A surface that mixes exposed backbone, a few hydrophobic side chains and charges of both signs is a hard thing to grip. A binder must replace the water on the polar groups while covering the greasy ones. This was the problem posed to an antibody Fv by its target, a CENP-V/GFA domain-containing protein from Sphingomonadales.

Target sequence: MKEVAGRPVNGSCLCGAFHFQVLGTLDNVRLCHCDLCRRGNGSAFSANCRVPRSGFTVLKDAGTLRRYESSPGAWRVFCGQCGSPAYSEVENDPDHIRIRLGTLEREASAKIVAHVWVGSKAAWDLIEDSLPCFQEAADPPMEARQC

Starting antibody: VH: QVQLVQSGAEVKKPGSSVKVSCKASGGIDEFTQIGWVRQAPGQGLEWVGSVNLYFGVPNYARKFQGRVTITADKSSNIAYMELTSLRFEDTAVYYCARDRIFTVSSSSKNSAETYDVWGQGTTVTVSS VL: QSALTQPPSASGSPGQSVTISCTGTYNDDDKDIPVSWYQQHAGKVPKLMIFEDSNRPSGVPDRFSGSKSGNTASLTVSGLQAEDEADYYCSSNVNGTVEVVFGGGTKLTVL

Modelled complex:
Amino acid sequence: MKEVAGRPVNGSCLCGAFHFQVLGTLDNVRLCHCDLCRRGNGSAFSANCRVPRSGFTVLKDAGTLRRYESSPGAWRVFCGQCGSPAYSEVENDPDHIRIRLGTLEREASAKIVAHVWVGSKAAWDLIEDSLPCFQEAADPPMEARQC
Amino acid sequence: QVQLVQSGAEVKKPGSSVKVSCKASGGIDEFTQIGWVRQAPGQGLEWVGSVNLYFGVPNYARKFQGRVTITADKSSNIAYMELTSLRFEDTAVYYCARDRIFTVSSSSKNSAETYDVWGQGTTVTVSS
Amino acid sequence: QSALTQPPSASGSPGQSVTISCTGTYNDDDKDIPVSWYQQHAGKVPKLMIFEDSNRPSGVPDRFSGSKSGNTASLTVSGLQAEDEADYYCSSNVNGTVEVVFGGGTKLTVL
């Protein structure tokens, strides 16, 4: 019944204006293929992890962070100097943020558990792992399907 | 402990260029930022730019955009600042400095670049 | 873009307190842009004295204190000693950028 606190994981934007730490495990990473995530990250998908806000600490912010409301009550936070996506916040889930794993130190340990919104996957991208795939969000769920 | 050691003094003619080096040792990681600050004789401190030592991503003061190039060599942990089209007004001591990320700030405040370790300075003299 | 204005000089006698101001032309909306303070003795490299408005790095005496209210940051040196004679610079960021700006500096003389 002792400590369960994981070691802090560090992350930053490309230009270094924004630096943060996440306390805890990154054991529920989802690969989101929705149109907003693809365009918001400029990539085939966004690797996201929902973490408690209480375990997320901004250590440096040179006033460069910008927020964009991509849908009602959903905000994408990015570095206004270099463009790096950092995390998202949702109004009806105020005690959590969704970290973009691309910002993390190379040595960060994480567990990818599912592909979500695969109905919007880019045609040029192939899923070659055996992870569960959901046509939309995993909750409230459609049944998972083998990709 | 981080230490910064700079290259030696330079005497240059107007219109030429200079490249100053800053070797960092101790406590270097992929987040380490090196800033460049100059001080003309009898004058105050002036920020020139910075670079992430690991990735080589630079930032420049608007005043120097187009005349300065700041780079890093990850394999040697050396940052470089090159200033071109030198003028008499570029005569200064050029410092490199390490940006320190301190402990958690209050959630209502931003954190700025904070230089806690400084190189010894490199004197650049521009004369004909 | 933002300028930081410091008085060019300040003075005090040993044992007194002296306050050096740093006024920014910028305090935009809800932004709270932090200020740092550096001490530089003649011929020496700068030394960080205060960061994030009021915090002292390890090894800086507690007679150095910082504060900020509105657009003015202040460095107070209490119990003034001869060794405090130096130039003092405030610094901050140009809002929304990584660009650092320094104040023009204040020469502190101990009488």

Every structure and every effect on binding described here was computed, not measured. Numbering runs sequentially along each chain, not by an antibody scheme, and antibody residues are marked heavy or light.

In the starting model, heavy F31 lay against target N10, G11, S12, H19 and E105, while heavy N59 hydrogen-bonded to target Q81 and the backbone of C15. In CDR-H3, heavy D99 and E113 formed salt bridges with target K60, and heavy S111 paired backbone to backbone with target D61. Each step added a few swaps to the running best, initially this design.

The first step combined heavy V57I, heavy N110S and light T97P, and the modelled complex seemed far more loosely bound. Heavy V57 in CDR-H2 had rested on target L14, heavy N110 in CDR-H3 had rested on target D61, and light T97 in CDR-L3 had grazed target A62, T64 and Q81. Proline may have distorted the light loop, but the variant could not be placed reliably, so no contact explained the result.

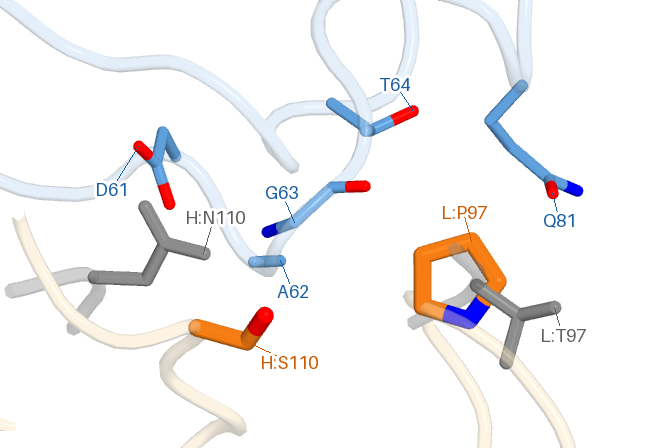
Light T97P and heavy N110S near target D61, A62, G63, T64 and Q81, with old side chains gray, new ones orange and target residues blue. Only one of the repeated predictions is pictured each time, with dashes for its possible hydrogen bonds; the text goes by what most predictions agree on, which may be fewer bonds.

For predicted binding, heavy N59P, heavy F102L and light T97V were strongly detrimental. Proline could not have kept the side-chain hydrogen bonds of heavy N59 in CDR-H2, a plausible cost. Heavy F102 in CDR-H3 had only brushed target L59, and light T97 had been similarly peripheral. With no trustworthy model of the complex, the blame stayed shared.

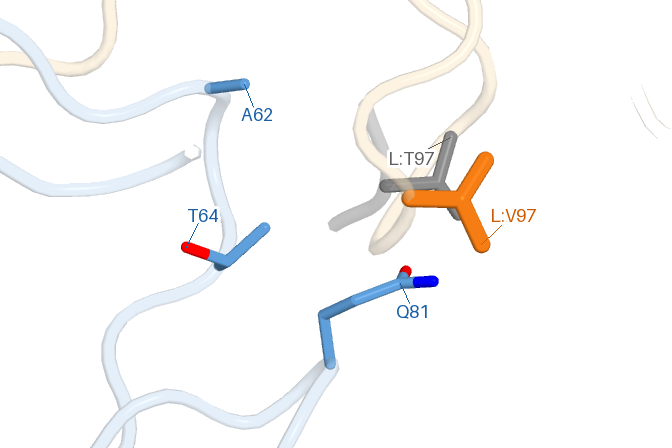
Light T97V beside target A62, T64 and Q81.

Under heavy V57W, heavy N110R and light V98T, predicted affinity went down sharply. Tryptophan may have been too bulky beside target L14, and threonine put a hydroxyl where light V98 in CDR-L3 had packed against target A17 and Q81. Both ideas remained guesses, because the binding geometry was uncertain.

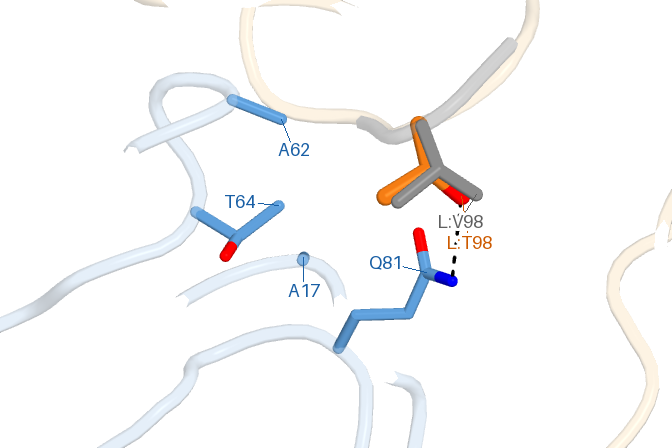
Light V98T with target A17, A62, T64 and Q81.

The light D32S and T97E changes seemed to hurt predicted binding badly. Light D32 in CDR-L1 had made no lasting contact, and no dependable pose showed where the new glutamate went. Proline, valine and glutamate at light 97 had now all fared poorly, hinting that threonine supported the loop, although none was tested alone.

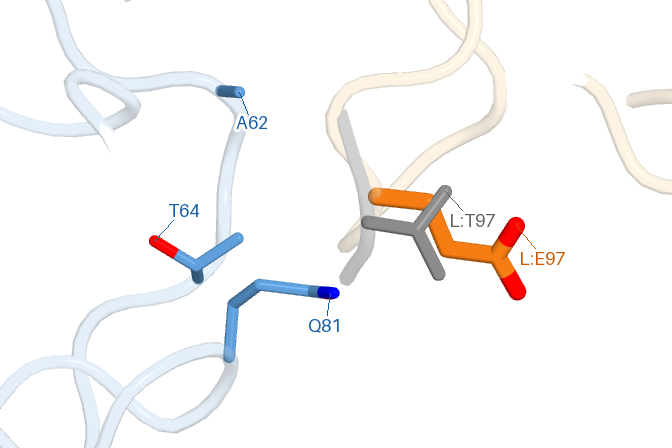
Light T97E near target A62, T64 and Q81.

With heavy D29S, F102Y and V104P engineered in, the target was predicted to find the antibody a tighter partner. In CDR-H3, heavy F102 and V104 had only skimmed target L59. Now the tyrosine packed against target L59 and K60, and the proline against target Q21 and L59. An aromatic ring suits both a leucine and the hydrocarbon stem of a lysine, and proline may have steadied the loop.

Heavy 29 in CDR-H1 made no stable contact before or after. Elsewhere, heavy I101 lost its packing on target H19 and L59, while light N93 gained a hydrogen bond to the backbone of target A62. All three swaps were carried forward as the running best.

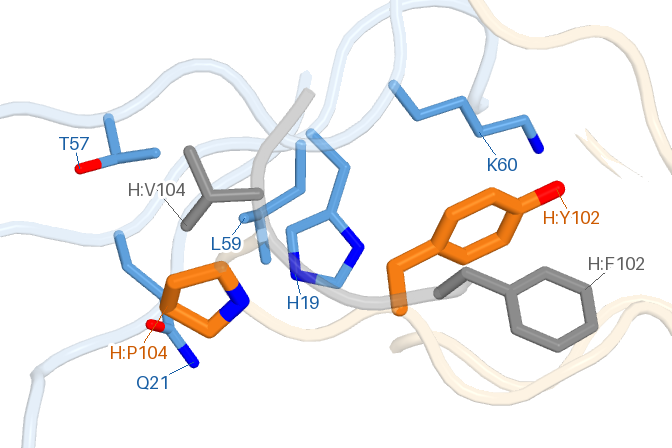
Heavy V104P and F102Y with target H19, Q21, T57, L59 and K60.

Heavy N110Q, heavy S111G and light N93V on the target: a large predicted impairment. Valine could not supply the side-chain hydrogen bond that light N93 in CDR-L3 could offer target A62. Glycine at heavy 111 removed a side chain that had touched target K60, and may have loosened the backbone pairing with target D61. The variant's placement was too doubtful to check either inference.

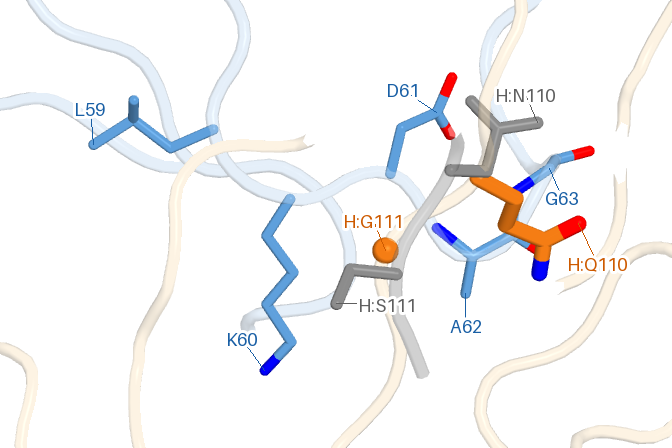
Heavy S111G and N110Q, laid onto the earlier design's pose, with target L59, K60, D61, A62 and G63.

With heavy Y102W and N110R, the modelled complex seemed about as tightly bound. Tryptophan covered target L59 and K60, as tyrosine had. Arginine turned simple packing on target D61 into a salt bridge and also reached target G63. An exposed salt bridge may barely repay the cost of shedding water, or the two swaps may have offset each other. Neither was kept.

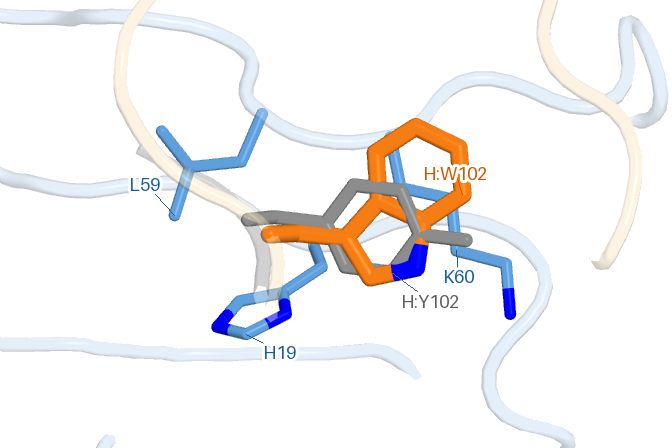
Heavy Y102W against target H19, L59 and K60.

For computed binding, heavy E30Q, heavy Y102I and light G96L were very detrimental. Heavy E30 in CDR-H1 had packed on target E105 and R106 and hydrogen-bonded to the backbone of R106. Isoleucine took away the ring over target L59 and K60. Light G96 in CDR-L3 had shared a backbone hydrogen bond with target A62. Three contact points changed together, and no credible pose separated their effects.

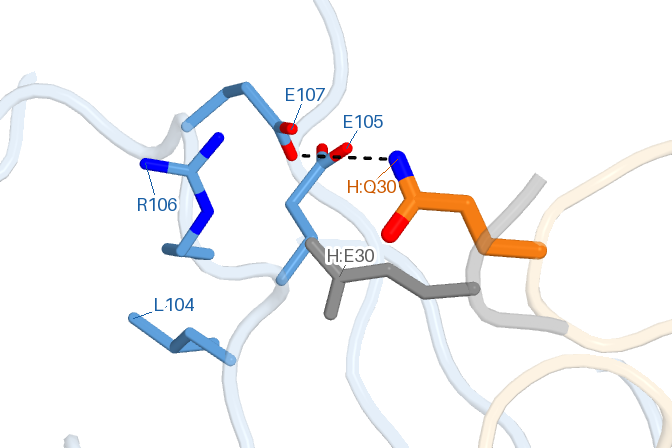
Heavy E30Q beside target L104, E105, R106 and E107.

Under heavy N110Y, heavy E113Q and light G96Y, expected affinity fell steeply. The tyrosine at heavy 110 still packed on target D61. Neutral glutamine at heavy 113, however, lost the salt bridge and hardly reached target K60. Light Y96 lost the backbone bond to target A62 and merely grazed that loop and target Q81. These two losses offered the likeliest explanation.

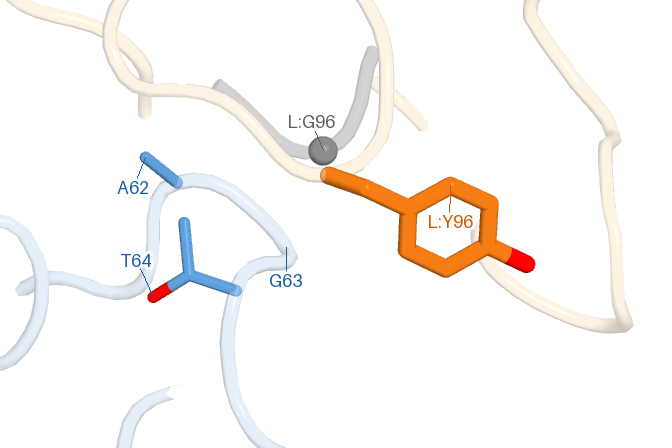
Light G96Y near target A62, G63 and T64.

The light G96L and V98L changes seemed to do great harm to predicted binding. Light L96 traded the backbone bond to target A62 for packing on target G63. Light L98 still touched target A17 but gave up both packing and a backbone hydrogen bond with target Q81. Larger side chains apparently kept CDR-L3 from the close approach that these bonds required.

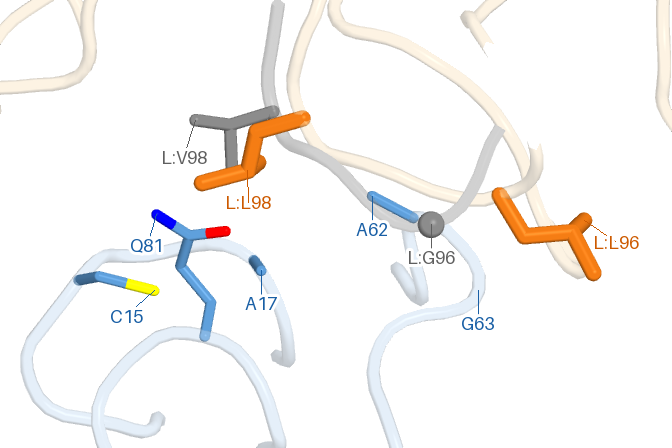
Light V98L and G96L with target C15, A17, A62, G63 and Q81.

Given heavy N110K, heavy E113W and light K31L, the target was predicted to find the antibody a looser partner. Heavy K110 packed on target D61 and G63 without forming a salt bridge. Heavy W113 packed on target G16, A17 and K60 and hydrogen-bonded to the backbone of G16, but the charge pair with K60 was gone. In CDR-L1, light L31 shed the lysine's unfavorable closeness to target R66, along with its hydrogen bond to the backbone of G63.

Hydrogen bonds also disappeared from heavy Q33 to target C15, heavy N59 to target Q81 and light N93 to target A62, though N93 now packed there. The added packing seemingly did not cover the polar losses.

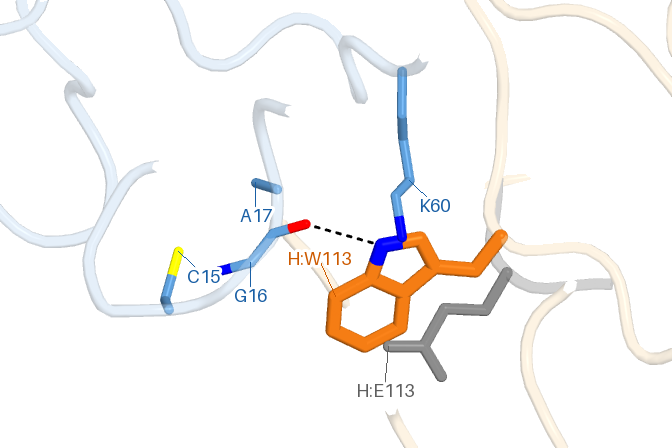
Heavy E113W with target C15, G16, A17 and K60.

Heavy F55L and N110Y on the target: a predicted improvement. The tyrosine extended packing from target D61 to G63, where a flat ring could lie over a residue with no side chain. Heavy L55 in CDR-H2 lightly touched target L14, whereas phenylalanine had made no consistent contact. The gain came despite heavy Q33 losing its bond to the target C15 backbone and heavy E30 approaching the like-charged target E105.

Both swaps joined the running best, and neither could take sole credit. The earlier poor showing of heavy N110Y had probably come from its companions.

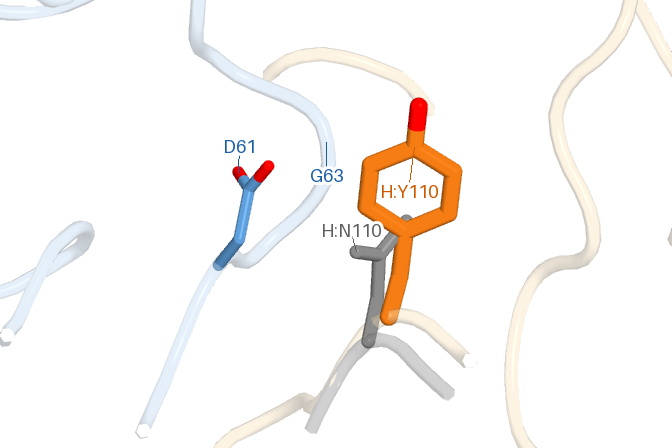
Heavy N110Y against target D61 and G63.

With heavy S105R, S111T and A112G, all in CDR-H3, the modelled complex seemed more loosely bound. Threonine kept the backbone pairing with target D61 and added another hydrogen bond to that backbone, but lost serine's packing on target K60. Heavy R105 and G112 gained only glancing contacts with target T57 and K60, respectively. Lost packing or a floppier loop may have outweighed the extra bond.

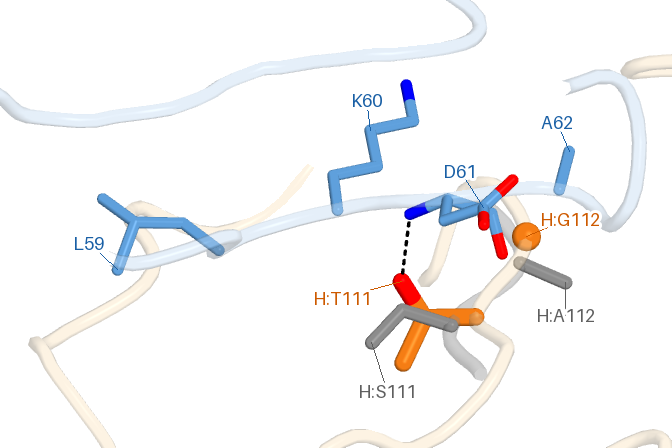
Heavy S111T and A112G with target L59, K60, D61 and A62.

For predicted binding, heavy Y54L, Y102I and S111E were severely detrimental. Heavy Y54 in CDR-H2 had by then only brushed target R106. Isoleucine again removed the ring at heavy 102, and glutamate brought bulk and negative charge next to target D61. No reliable pose emerged to distinguish these possible causes.

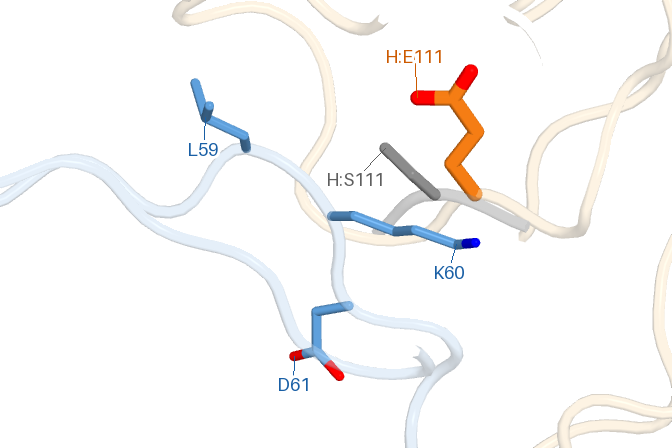
Heavy S111E beside target L59, K60 and D61.

The best design overall carried heavy D29S, F55L, F102Y, V104P and N110Y, with the light chain unchanged. Its interface was modelled with confidence, and it was predicted to bind far better than the start.

Final antibody: VH: QVQLVQSGAEVKKPGSSVKVSCKASGGISEFTQIGWVRQAPGQGLEWVGSVNLYLGVPNYARKFQGRVTITADKSSNIAYMELTSLRFEDTAVYYCARDRIYTPSSSSKYSAETYDVWGQGTTVTVSS VL: QSALTQPPSASGSPGQSVTISCTGTYNDDDKDIPVSWYQQHAGKVPKLMIFEDSNRPSGVPDRFSGSKSGNTASLTVSGLQAEDEADYYCSSNVNGTVEVVFGGGTKLTVL

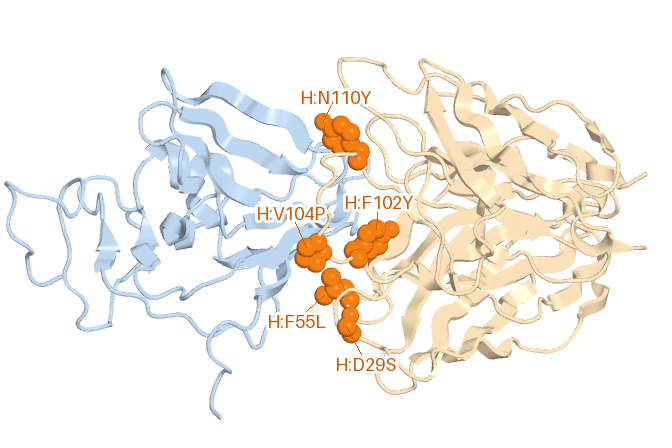
The whole final complex, with the target pale blue, the antibody pale orange and side chains that differ from the start as orange spheres.

The predictions favored a polar core with closer packing around it, although every swap was judged in company. At target K60, they favored keeping the acids heavy D99 and E113, with a small serine at heavy 111 pairing with the D61 backbone. Around these, they favored an aromatic ring at heavy 102 and proline at heavy 104 over target L59, and tyrosine at heavy 110 over target D61 and G63. Heavy F31, never varied, supplied a broad aromatic contact, and heavy V57 covered target L14.

The favored designs also kept the hydrogen-bonding residues heavy E30, heavy N59, light K31 and light N93, and a compact CDR-L3 with light G96, T97 and V98. The predictions argued against enlarging that loop's side chains, removing the charge at heavy 113, placing a branched aliphatic residue at heavy 102, or giving up established hydrogen bonds for extra hydrophobic bulk.